The target is a PIN domain-containing protein from the TACK group.

Target sequence: MYLFDASAVVNILKRGRASALYQGAVLDLTVYEAFNAVWKELYLLRRIDIDTAHSYVKALSRVFDVLPTFTVRGVESEVLKLAGELGVAFYDGSYVYTAASRGLTLVTDDKG

Starting nanobody, numbered sequentially along the chain: QVQLVESGGGLVQAGGSLRLSCAASGFTSSSRIMAWYRQAPGKEREWVAAIFGGGGSTRYADSVKGRFTISRDNAKNTVYLQMNSLKPEDTAVYYCNVLTVDENGLVLEYWGQGTQVTVSA

Modelled complex:
């Protein structure tokens, strides 16, 4: 079973492979990151128009309805310690910790 | 032209069963997520069950696990929701939802018009 970050979720959708999302889960953090990625594509990078952005917002909303969602609430100190040991931000530590503690394979298109 | 048509709703006594159908037509790809949602009067629409792609993998909301089963018939392009051990709190309009990708790679979402399910005590 996989743990997807936001870049993975968005890219799987863009490539027409939405059924592959069955194999994984996300964090509560992933929801915010994914919608922020749409914001970046629309307003910052200007790679998509508003109609396309709304299409992705609708699709991501449905995906997040059906995927298991985990949280680091209750293990914040453990995540902080791991992030420090790995030299990464707390956000990245949250993904690594959750993948390790739940026996998941982390999937990302990007180094964060 | 994409169309989703739900059927199979009705009135049933608590403890009873119903089978909902959602007939889908006009899609250009078989790679899709099909789902059931429901909305009770005065409440927000909530997800109930999903079936992924051609493999038939399924997920359920905790409130319906063990009672509801989603399935699909690929030859008829139809998804079903078998609802057993129905409770008054299952009373809602049930909506079919499809998430798919068109020939240009654009992700699209479609909703049916809904079918009423009423469970009497």
């Amino acid at each position: 079973m996989y743990l997807f970050d936001a870049s993975a979720v968005v890219n799987i959708l863009k490539r027409g492979r939405a059924s592959a999302l069955y194999q994984g889960a996300v964090l509560d953090l992933t929801v915010y990151e994914a919608f922020n990625a749409v914001w970046k594509e629309l307003y910052l990078l200007r790679r998509i128009d508003i109609d396309t952005a709304h299409s992705y917002v609708k699709a991501l909303s449905r995906v997040f309805d059906v995927l298991p969602t985990f949280t680091v609430r209750g293990v914040e100190s453990e995540v902080l310690k791991l992030a420090g040991e790995l030299g990464v931000a707390f956000y990245d530590g949250s993904y690594v910790y959750t993948a390790a503690s739940r026996g998941l394979t982390l999937v990302t298109d990007d180094k964060g | 032209q994409v169309q989703l048509v739900e059927s199979g709703g009705g009135l049933v006594q608590a403890g009873g069963s119903l089978r909902l159908s959602c007939a889908a037509s006009g899609f250009t790809s078989s790679s899709r997520i099909m789902a059931w949602y429901r909305q009770a009067p005065g409440k927000e629409r909530e997800w109930v069950a999903a079936i992924f792609g051609g493999g038939g993998s399924t997920r359920y909301a905790d409130s319906v696990k063990g009672r509801f089963t989603i399935s699909r018939d690929n030859a008829k392009n139809t998804v079903y929701l078998q609802m057993n051990s129905l409770k008054p709190e299952d009373t809602a309009v049930y909506y079919c939802n499809v998430l798919t990708v068109d020939e240009n790679g654009l992700v699209l979402e479609y909703w049916g018009q809904g079918t009423q399910v009423t469970v009497s005590a």

Every structure and binding effect described here is computed, and none has been measured.

The first design makes the change V101L in the binder's CDR3, and computed binding goes down. Val101 rests against the target's Gly16, whereas the leucine variant cannot be placed reliably on the target. The longer side chain may not fit so close to the target's backbone.

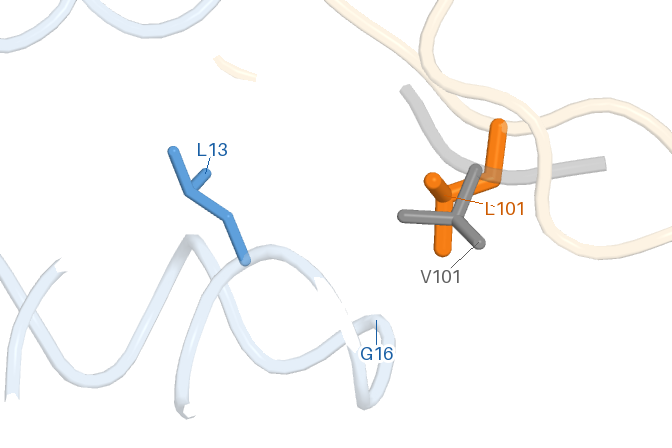
V101L near Leu13 and Gly16, with the old side chain in gray, the new one in orange and target residues in blue. Here and below, any dashes link polar atoms that lie close in one sampled model; the text follows the consensus of the predictions, so the two can differ.

Pairing S31K in CDR1 with R59P in CDR2 is predicted to be very damaging. The binder's Ser31 only grazes the target's Gly16, but Arg59 hydrogen-bonds to the backbone of target Tyr22 and lies against Tyr22 and Pro68. Proline cannot supply that bond, which may be why the variant has no dependable binding position, though the lysine could also contribute.

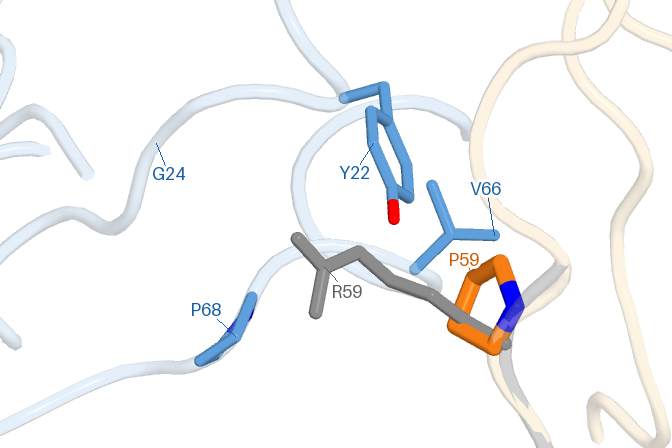
R59P laid onto the parent's pose, with target Tyr22, Gly24, Val66 and Pro68.

Two CDR3 changes, V101T and L106V, are predicted to be tolerated. Threonine, close to valine in shape, keeps the contact with target Gly16 and adds a hydrogen bond to the backbone of Leu13. Binder position 106 loses its faint touch on target Thr52 and Ser55. With no net gain, the parent sequence stays.

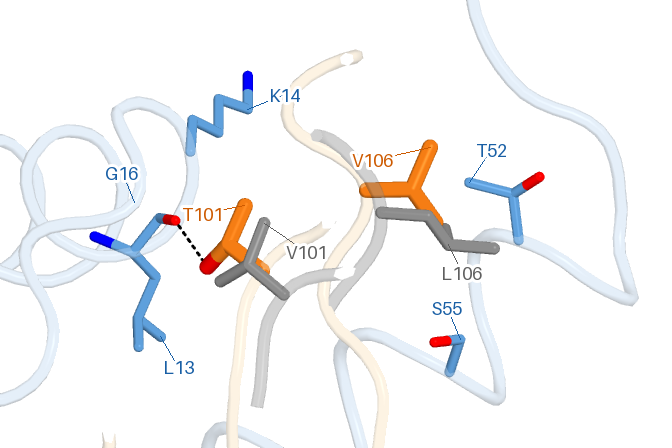
V101T and L106V with target Leu13, Lys14, Gly16, Thr52 and Ser55.

With F52Y and R59P together in CDR2, computed binding drops sharply. The binder's Phe52 normally sits against the target's Tyr22 and Val66, beside the patch that Arg59 covers, and the variant's placement is uncertain. Proline is a suspect again, but the tyrosine's added hydroxyl is not tested alone.

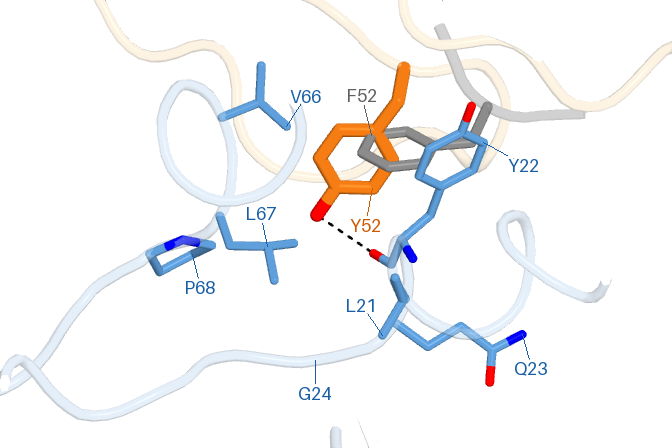
F52Y beside the target's Leu21 to Gly24 and Val66 to Pro68.

E109Q, in CDR3, is predicted to do severe damage. The binder's Glu109 forms a salt bridge with the target's Arg62, and with glutamine no convincing complex emerges. The two side chains are nearly the same size, so the missing negative charge is the likely cause.

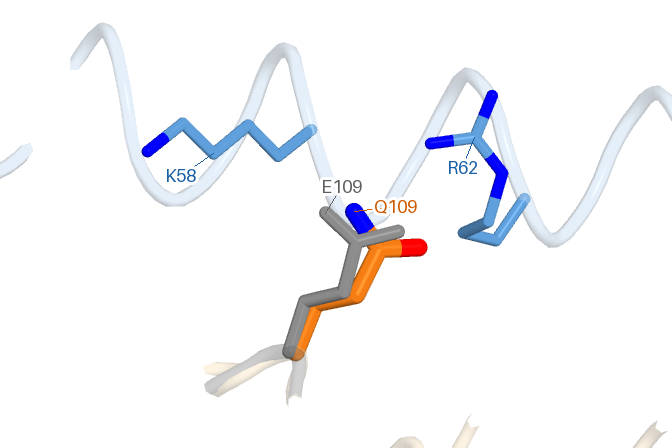
E109Q laid onto the parent's pose, with target Lys58 and Arg62.

Computed binding falls steeply with N97Y. The small Asn97 of CDR3 lies against target Arg62, which the binder's Tyr37, Glu109 and Trp111 also surround. The variant finds no well-defined position, perhaps because another ring crowds this cluster.

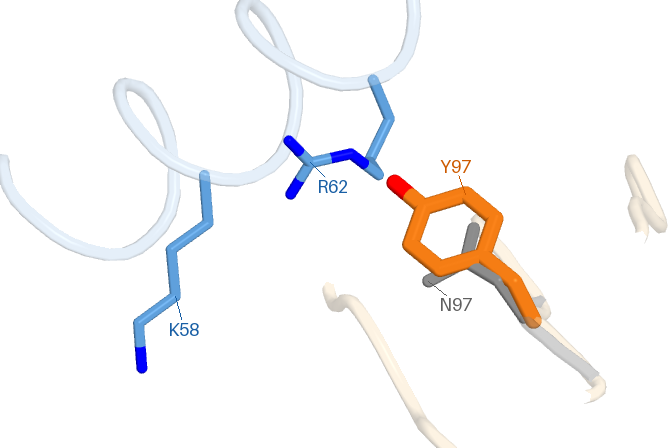
N97Y laid onto the parent's pose, with target Lys58 and Arg62.

The CDR1 change R32I is predicted to be highly advantageous. The binder's Arg32 has no lasting contact with the target, while isoleucine settles against Ala18. Binder Phe52 also reaches target Leu21, although Val107 loses its backbone hydrogen bond to target Ser55. A compact hydrophobic group probably suits this spot better than a positive charge near the target's Lys14 and Arg15. This design becomes the parent sequence.

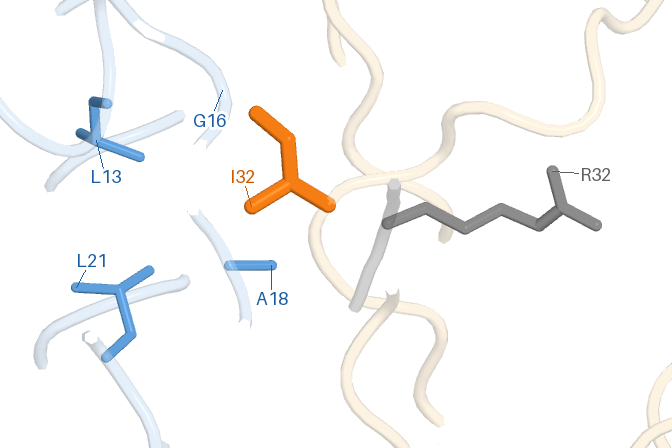
R32I with target Leu13, Gly16, Ala18 and Leu21.

Computed binding goes up with L106I in CDR3. The leucine only brushes target Thr52 and Ser55, and the isoleucine makes no consistent contact, so local packing does not explain the gain. Elsewhere, binder Ile33 picks up target Leu21 and Val63, and Phe52 picks up Leu67, suggesting that the nanobody seats a little differently. The change is carried forward.

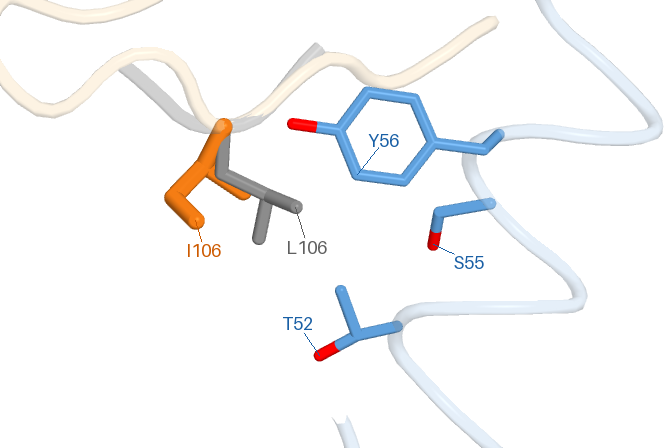
L106I with target Thr52, Ser55 and Tyr56.

The next design combines N97S and E109M in CDR3 and is predicted to be heavily damaging. In the parent sequence, Asn97 now only skims target Arg62, while Glu109 lies against Lys58 and Arg62 and keeps its salt bridge. The variant's binding position is unresolved. Losing the charge would fit the glutamine result, though serine's share is unknown.

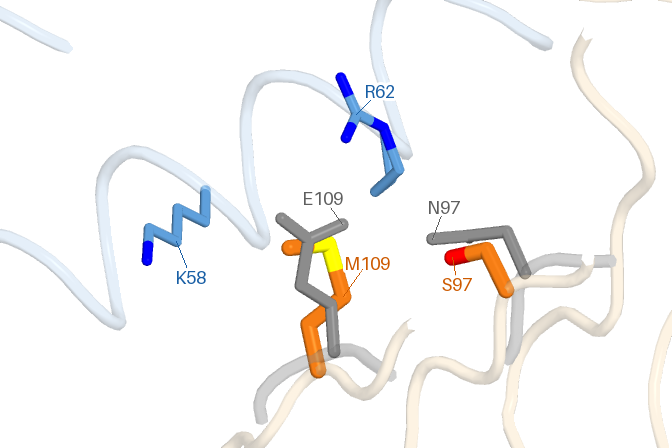
N97S and E109M with target Lys58 and Arg62.

L108V leaves computed binding essentially unchanged. Either side chain at this CDR3 position makes only glancing contact with target Ser55, so little seems to depend on it. Binder Ile106 gains target Thr52 and Val101 loses its contact with target Lys14. The change is not kept.

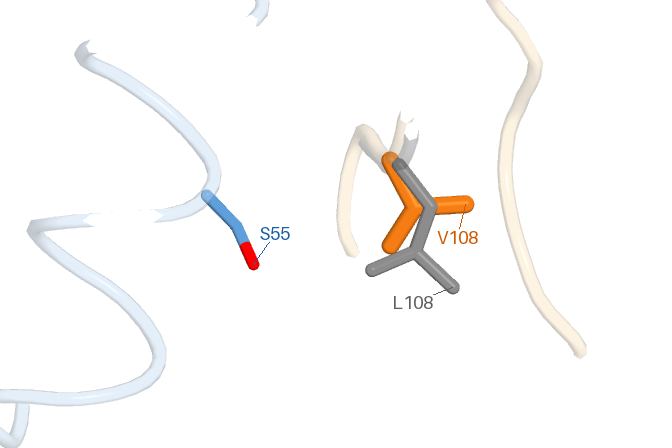
L108V with target Ser55.

With G105W in CDR3, computed binding goes down a long way. The backbone of the binder's Gly105 hydrogen-bonds to target Tyr56. Tryptophan gives up that bond and leans on the target's Arg15 and Gly16, while binder Ile33 loses target Leu21 and Val101 loses Lys14. The bulky ring seems to push the loop out of place.

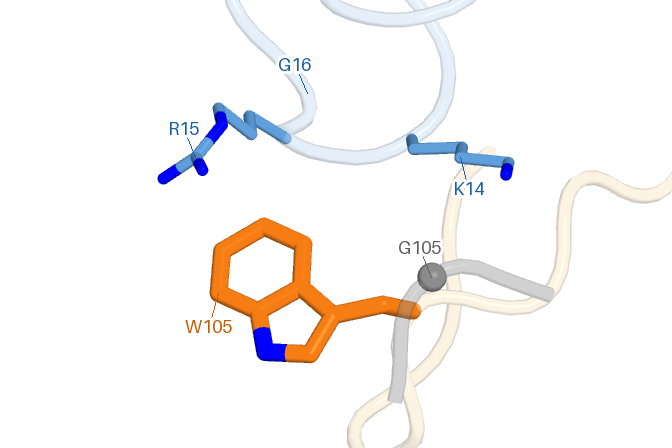
G105W with target Lys14, Arg15 and Gly16.

S57G in CDR2 and G105E in CDR3 are together predicted to be advantageous. The binder's Glu105 keeps the backbone bond to target Tyr56 and adds packing and a salt bridge with Lys14. Glycine at 57 thins the contact with target Tyr22, and binder Ile33 loses Leu21. The new charge pair is the likeliest source of the gain, but neither change is isolated. Both join the parent sequence.

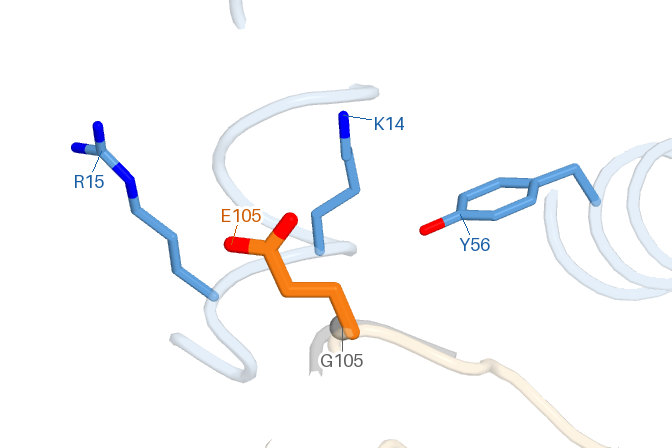
G105E with target Lys14, Arg15 and Tyr56.

F52M brings a large fall in computed binding. The binder's Phe52 spans the target's Leu21, Tyr22, Val66 and Leu67, whereas methionine holds on to Tyr22 alone. A broad, rigid ring appears to cover this hydrophobic patch in a way that a flexible chain cannot.

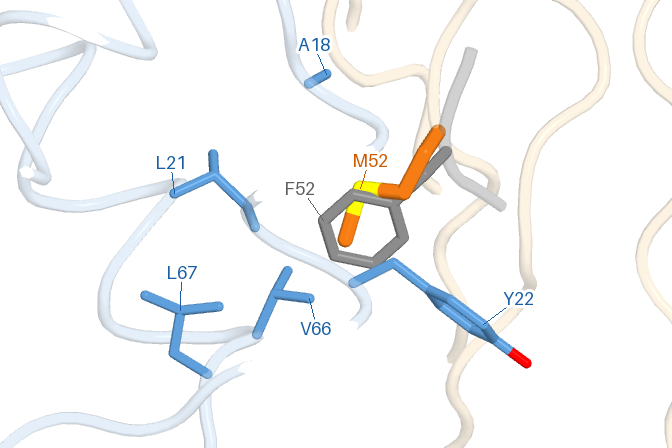
F52M with target Ala18, Leu21, Tyr22, Val66 and Leu67.

Making L99M and V101G in CDR3 is predicted to be strongly damaging. Binder position 99 shifts from target Ala59 to Arg62 and Val63, and position 101 trades packing against Lys14 for a light touch on Gly16. New contacts form around the target's Gly16 to Ser19, but binder Ile32 loses Ala18, Ile33 loses Val63 and Phe52 loses Val66. The hydrophobic fit seems disturbed, and either change could be responsible.

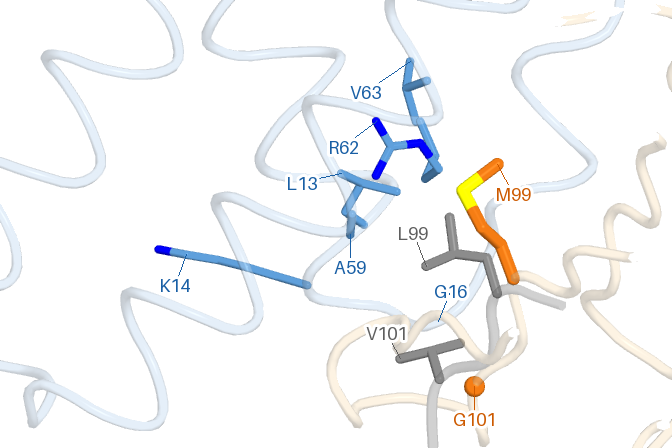
L99M and V101G with target Leu13, Lys14, Gly16, Ala59, Arg62 and Val63.

For A50L in CDR2, computed binding goes down sharply. The binder's Ala50 meets target Val66, which its Trp47 and Phe52 also touch. No trustworthy complex is modelled with leucine, probably because there is little room beyond a methyl group.

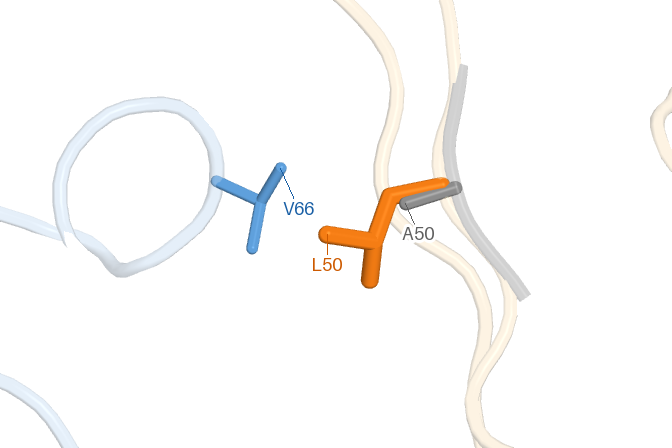
A50L laid onto the parent's pose, with target Val66.

The predicted damage from E109W is large. Tryptophan still lies against target Lys58, but the packing and salt bridge with Arg62 disappear. Binder Glu105 also loses its backbone bond to target Tyr56, although Ile33 regains Leu21. Extra bulk appears to be no substitute for charge here.

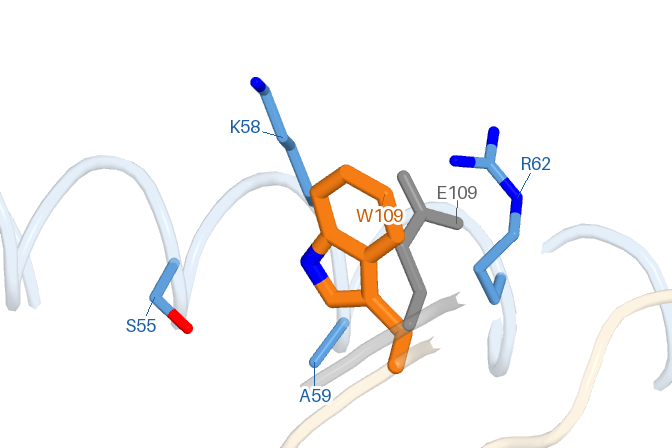
E109W with target Ser55, Lys58, Ala59 and Arg62.

R59Y lowers computed binding substantially. The binder's tyrosine bonds to the backbone of target Gln23 and touches Val66, abandoning the arginine's hold on Tyr22 and Pro68. Binder Phe52 exchanges target Tyr22 for Ala18, and Val107 loses Leu13 as Val101 gains Gly16. Arginine's particular reach may keep the wider interface aligned.

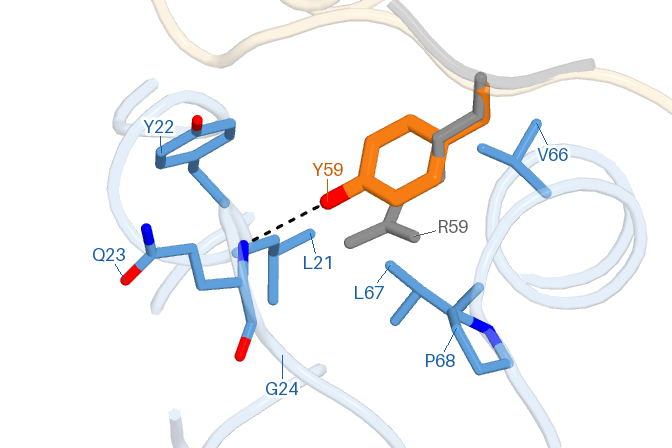
R59Y beside the target's Leu21 to Gly24 and Val66 to Pro68.

E109D is predicted to be tolerated, with no clear gain or loss. The binder's shorter aspartate no longer reaches target Lys58 but retains the packing and salt bridge with Arg62, suggesting that charge matters more than length. The parent sequence keeps its glutamate.

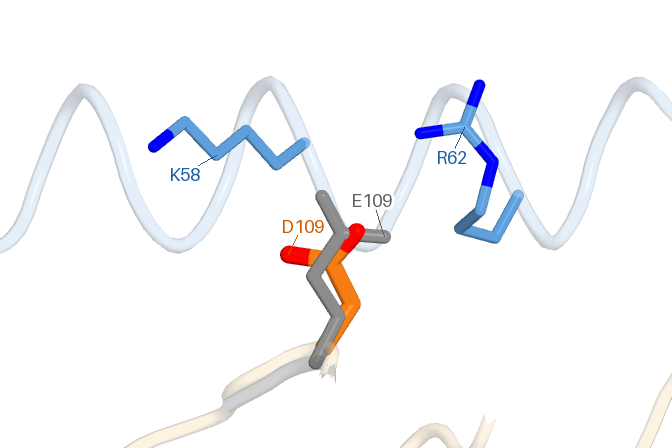
E109D with target Lys58 and Arg62.

The best design overall carries R32I, S57G, G105E and L106I. Its predicted binding is far better than that of the starting nanobody, and its interface is modelled with confidence.

Final sequence: QVQLVESGGGLVQAGGSLRLSCAASGFTSSSIIMAWYRQAPGKEREWVAAIFGGGGGTRYADSVKGRFTISRDNAKNTVYLQMNSLKPEDTAVYYCNVLTVDENEIVLEYWGQGTQVTVSA

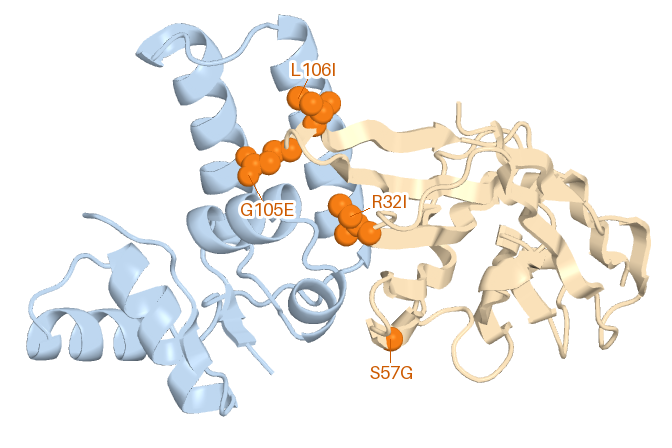
The whole final complex, with the target in pale blue, the binder in pale orange and side chains that differ from the start as orange spheres.

Against this target, the predictions favor closely fitted hydrophobic side chains flanked by negative charges. On the binder, that means isoleucine at 32 for the target's Leu13, Gly16 and Ala18, phenylalanine at 52 for the patch around Tyr22 and Val66, and a small alanine at 50. Binder Arg59 holds target Tyr22 and Pro68, while Leu99 and Val107 cover the area around target Ala59. Position 101 suits valine and appears to accept threonine, and isoleucine is preferred to leucine at 106, probably for indirect reasons.

The target's Arg62 calls for glutamate or aspartate at binder position 109, and its Lys14 appears to welcome glutamate at 105. The binder's framework residues Tyr37, Trp47 and Trp111 complete the interface around target Arg62, Asp65 and Val66, though they are never varied. The predictions argue against neutralizing position 109, replacing Phe52 or Arg59, and putting bulky hydrophobic side chains at 50, 97, 101 or 105.